# Redesigning a nanobody against shikimate kinase

An aspartate on the last helix of shikimate kinase from Bacillaceae sat among acidic neighbours at one end of this nanobody's modelled binding site. From there, the site ran back along the helix to a loop phenylalanine and a strand bearing an arginine.

The target sequence: MRKNIVLVGFMGTGKSTVGKLLAEQLNRTFYDMDDVIVEKEGKSVAEIFSTKGERYFREVERKWTINYCTKKENAVVALGGGAFVQAPIREACLAHTEVVLLSLSWETWVERMEELKEGRPLLQEKNVKEIRNLFEERATMYAEAHHRIVTDGFTPEEVTEQIIALLQDEMQE

The starting nanobody: QVQLQESGGGLVQAGGSLRLSCAASGSIRRVSTMTWYRQAPGKQREWVATMRSTGKTGYASSVEGRFTLSRDNAKNTVYLQMNSLKPEDTAVYYCNLNQGNKEYWGQGTQVTVSS

That aspartate, the target's D169, faced the binder's CDR1 loop. CDR2 covered the target's F154, while CDR3 lay beside its H146 and R148. Numbering runs sequentially along each chain, with no antibody scheme. All structures and binding outcomes here were computed, and none was measured.

1. R30Y appeared detrimental to predicted binding. The binder's R30 had rested against the target's D169 and formed a salt bridge with it, whereas the tyrosine variant could not be placed reliably. Removing a positive charge beside the aspartate was the likely cost.

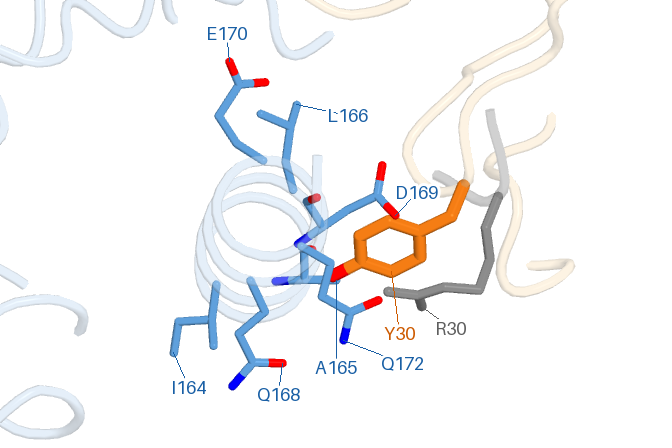
R30Y overlaid on the earlier pose near the target's Q168, D169 and Q172, with the old side chain gray, the new one orange and target residues blue. Only one of the repeated predictions is pictured each time, with dashes for its possible hydrogen bonds; the discussion ignores those that don't recur across predictions.

2. When R29P was modelled, it came out behind the starting design. The binder's R29, in CDR1, had made a salt bridge with the target's E170, and no dependable pose emerged with proline. Proline lacks the charge and restricts the backbone, and either could have mattered.

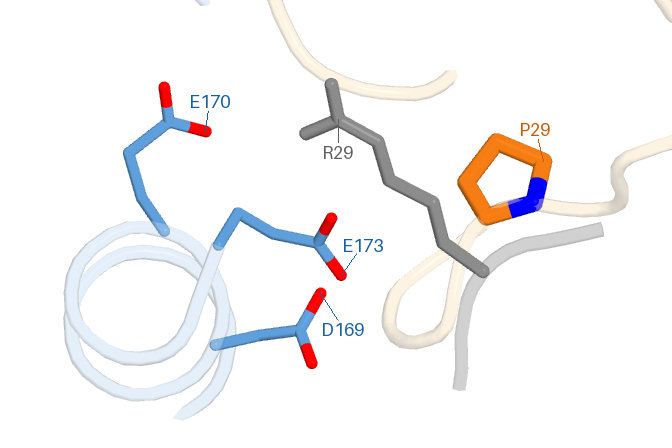
R29P overlaid on the earlier pose beside the target's D169, E170 and E173.

3. Once V31S was made, the predicted interaction with the target was undermined. This CDR1 valine had nestled against the target's A165, L166 and D169. The serine variant's placement was uncertain, so lost nonpolar contact in this version of the interface was only a possible explanation.

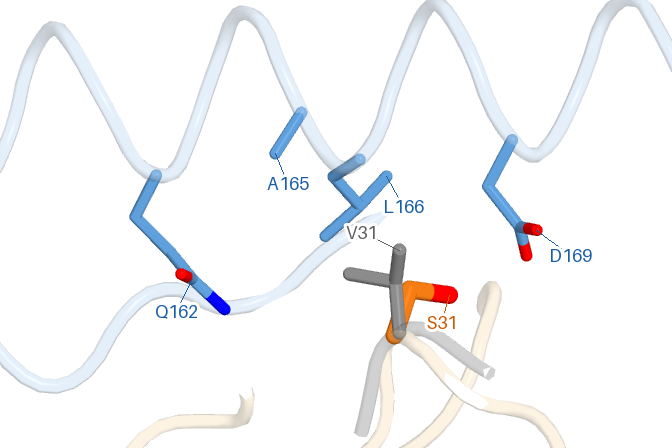
V31S overlaid on the earlier pose near the target's A165, L166 and D169.

4. K56R appeared to harm predicted binding. In CDR2, the lysine had lain against the target's F154 and paired its charge with E158. Arginine kept the charge but gave no reliable pose, hinting that its longer side chain and broader tip fitted less well.

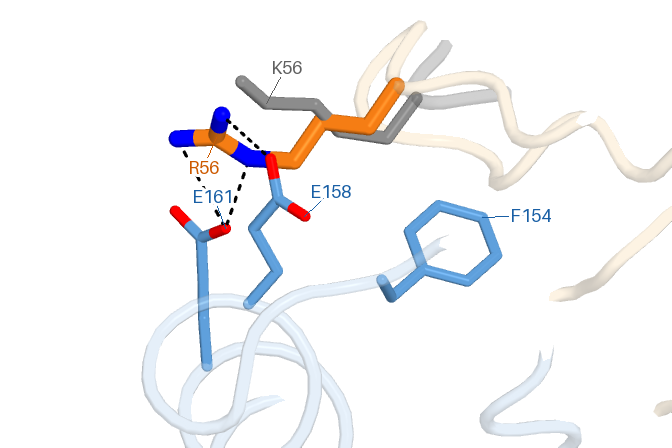
K56R with the target's F154, E158 and E161.

5. K56F finished behind the starting design in the predictions. A ring could in principle stack against the target's F154, but it could not replace the salt bridge to E158, and the pose was unresolved. Together with K56R, this suggested that both lysine's charge and its slim shape mattered.

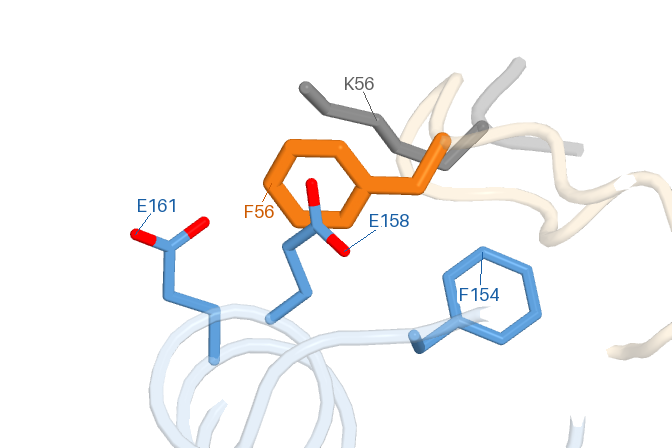
K56F beside the target's F154, E158 and E161.

6. With G58F in place, the modelled interaction was weakened. This CDR2 glycine had only grazed the target's D152, G153 and F154, and the variant found no convincing placement. There may have been too little room for a ring against that loop. The starting nanobody remained the best design so far.

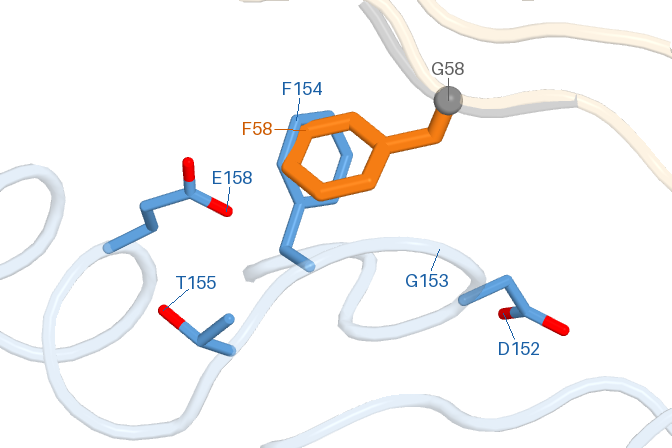
G58F overlaid on the earlier pose near the target's D152, G153 and F154.

7. R52L appeared highly beneficial to predicted binding. The CDR2 arginine had contacted the target's F154 and Q162 and hydrogen-bonded to the backbone of E158. Leucine gave up that bond but stayed against F154 and Q162, and the binder's neighbouring S53 gained backbone and side-chain hydrogen bonds to Q162. A compact, nonpolar side chain probably suited the phenylalanine and let the loop settle against the helix. R52L was carried forward.

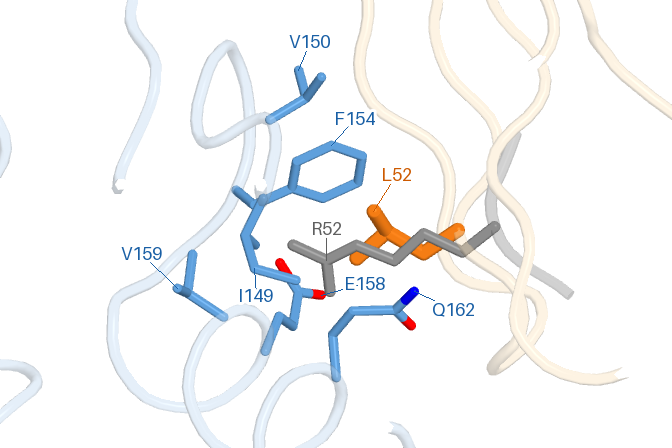
R52L among the target's V150, F154, E158 and Q162.

8. When G100Y was modelled, it came out ahead of the best design so far. The CDR3 glycine had made a backbone-to-backbone hydrogen bond with the target's R148. Tyrosine kept it, reached the target's H147 and L166, and hydrogen-bonded to D169. Elsewhere, the binder's R29 gained salt bridges to D169 and E173, while its T33 lost a hydrogen bond to Q162. The ring seemed to fill unused space while offering a polar tip to the acidic helix. G100Y was kept alongside R52L.

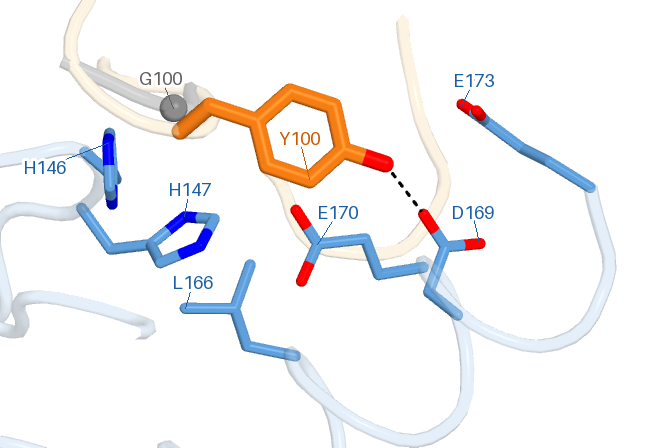
G100Y with the target's H147, L166 and D169.

9. Once R29Y was made, the predicted interaction was severely undermined. The arginine's salt bridges to the target's D169 and E173 gave way to simple contact with E173, and the binder's Y100 lost its backbone bond to R148. A neutral ring was apparently a poor substitute for a positive charge among these carboxylates.

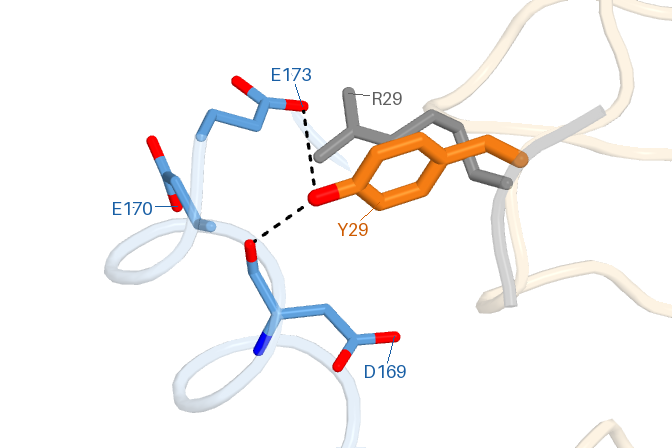
R29Y near the target's D169, E170 and E173.

10. Y100Q appeared unfavorable for computed binding. Glutamine made a hydrogen bond to the target's E173, but gave up tyrosine's contact with H147 and L166 and its bonds to R148 and D169. Polarity without the broad aromatic surface seemed insufficient.

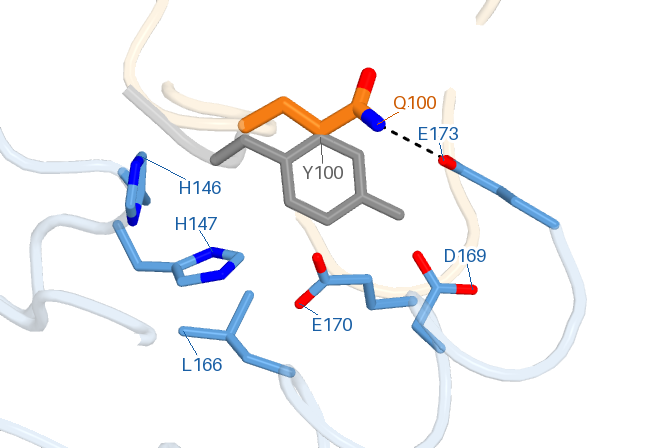
Y100Q among the target's H147, L166, D169 and E173.

11. V31L fell far behind the best design so far in the predictions. Valine had touched the target's L166 and D169, while leucine, although larger, touched only D169. The longer side chain may have been unable to tuck against the helix, leaving its extra nonpolar surface unused.

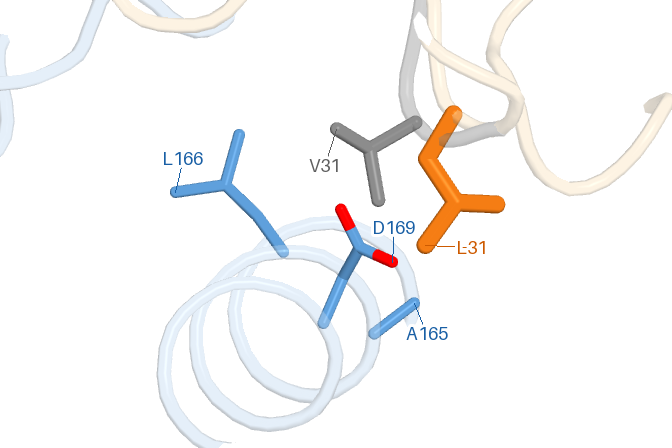
V31L beside the target's A165, L166 and D169.

12. With Y100F in place, the modelled interaction was weakened. Phenylalanine still met the target's H147, but the L166 contact and the hydrogen bonds to R148 and D169 disappeared. Since only the hydroxyl had been removed, that group probably helped position the ring in this design.

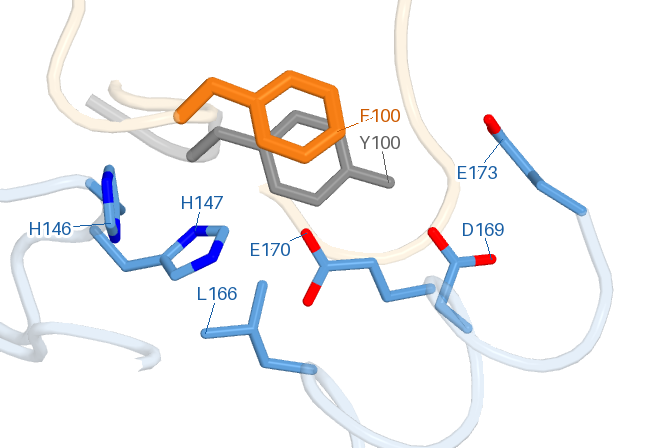
Y100F with the target's H147, L166 and D169.

13. R30S appeared strongly detrimental to predicted binding. Arginine had supplied close contact and a salt bridge to the target's D169, and the serine variant could not be positioned with any certainty. A large neutral residue and a small one had now both fared worse here, pointing to a need for charge and reach.

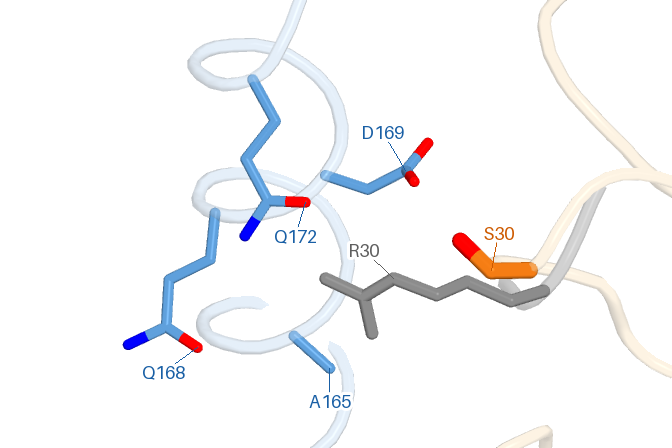
R30S overlaid on the earlier pose near the target's Q168, D169 and Q172.

14. When V31S was modelled again, now on top of R52L+G100Y, it came out ahead of the best design so far. Valine had touched the target's L166 and D169. Serine kept those contacts, added A165, and hydrogen-bonded to D169 through its side chain and to Q162 and D169 through its backbone. The binder's R29 settled against D169, its T33 met Q162, and its Y37 gained a hydrogen bond to R148. In exchange, the binder's Y100 lost its bonds to R148 and D169, and its N101 lost a bond to the backbone of the target's A145. The same replacement had hurt the starting design, so the intervening changes may have positioned CDR1 where a small polar residue could find partners. V31S was carried forward.

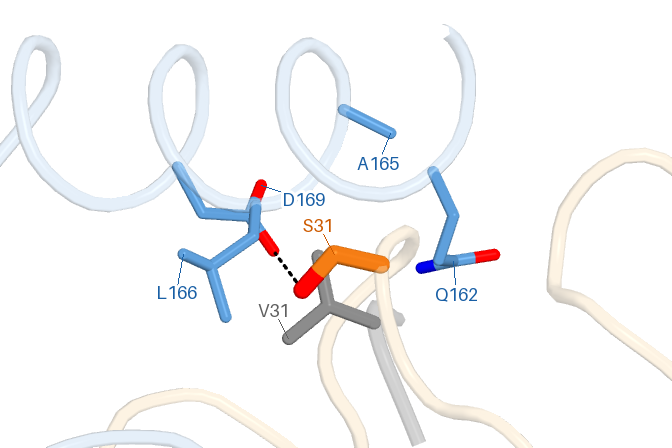
V31S among the target's Q162, A165, L166 and D169.

15. Once R30G was made, the predicted interaction was greatly weakened. Arginine had formed a salt bridge with the target's D169 and a hydrogen bond with Q172, while glycine held no consistent contact. Those losses were the likely cause, perhaps compounded by a more flexible loop.

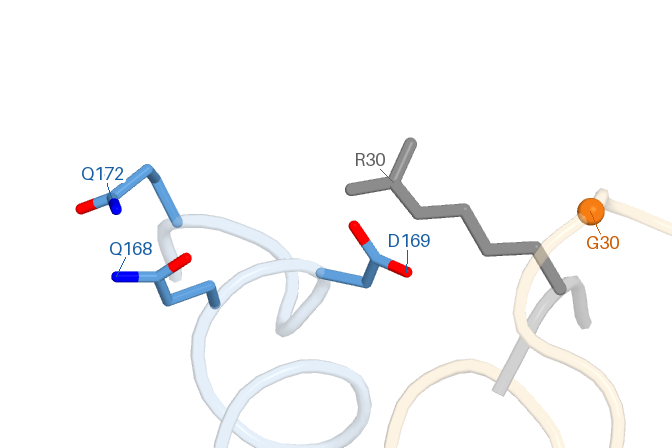
R30G beside the target's Q168, D169 and Q172.

16. R29N appeared very damaging to predicted binding. The arginine had been lying against the target's D169, and the asparagine variant yielded no trustworthy pose. R29 had no salt bridge at this stage, so its contacts did not fully explain the size of the drop. Longer-range attraction to the acidic helix may have contributed.

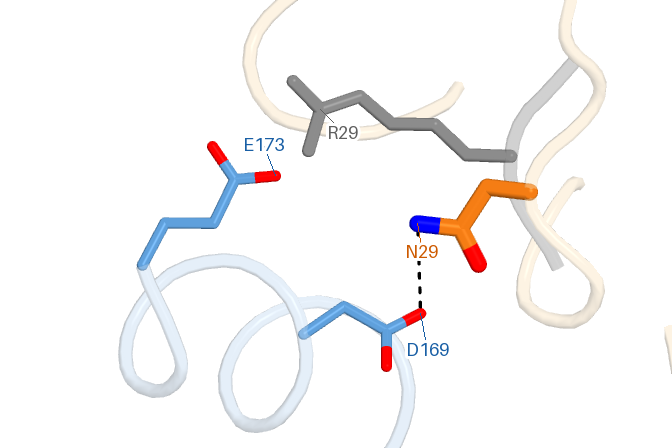
R29N with the target's D169 and E173.

The best design overall was V31S+R52L+G100Y, which had a confidently modelled interface and was predicted to bind far better than the starting nanobody.

Its sequence: QVQLQESGGGLVQAGGSLRLSCAASGSIRRSSTMTWYRQAPGKQREWVATMLSTGKTGYASSVEGRFTLSRDNAKNTVYLQMNSLKPEDTAVYYCNLNQYNKEYWGQGTQVTVSS

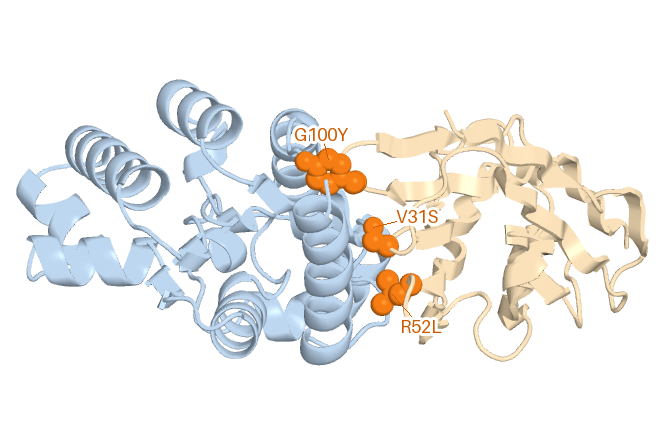
The final complex, with the target pale blue, the binder pale orange and the side chains of V31S+R52L+G100Y as orange spheres.

Around the target's D169, the predictions favored long, positive side chains. Arginine at binder positions 29 and 30 beat every replacement tried, all of them neutral. Position 31 did best with a small residue: valine in the starting design, and hydrogen-bonding serine once L52 and Y100 were present.

Around the target's F154, E158 and Q162, they favored a compact, nonpolar leucine at binder position 52, with S53 hydrogen-bonding beside it and lysine at 56 pairing with the glutamate. Near the target's H147, they preferred tyrosine at binder position 100, apparently for both its ring and its hydroxyl, although in the final model it simply rested against H147 and E170. The binder's Y37 and E103 held the target's R148, but neither was varied.

The changes to avoid, on these predictions, were removing the CDR1 charges, adding bulk at binder positions 31 or 58, exchanging K56 for arginine or phenylalanine, and reducing Y100 to a bare ring or a polar chain.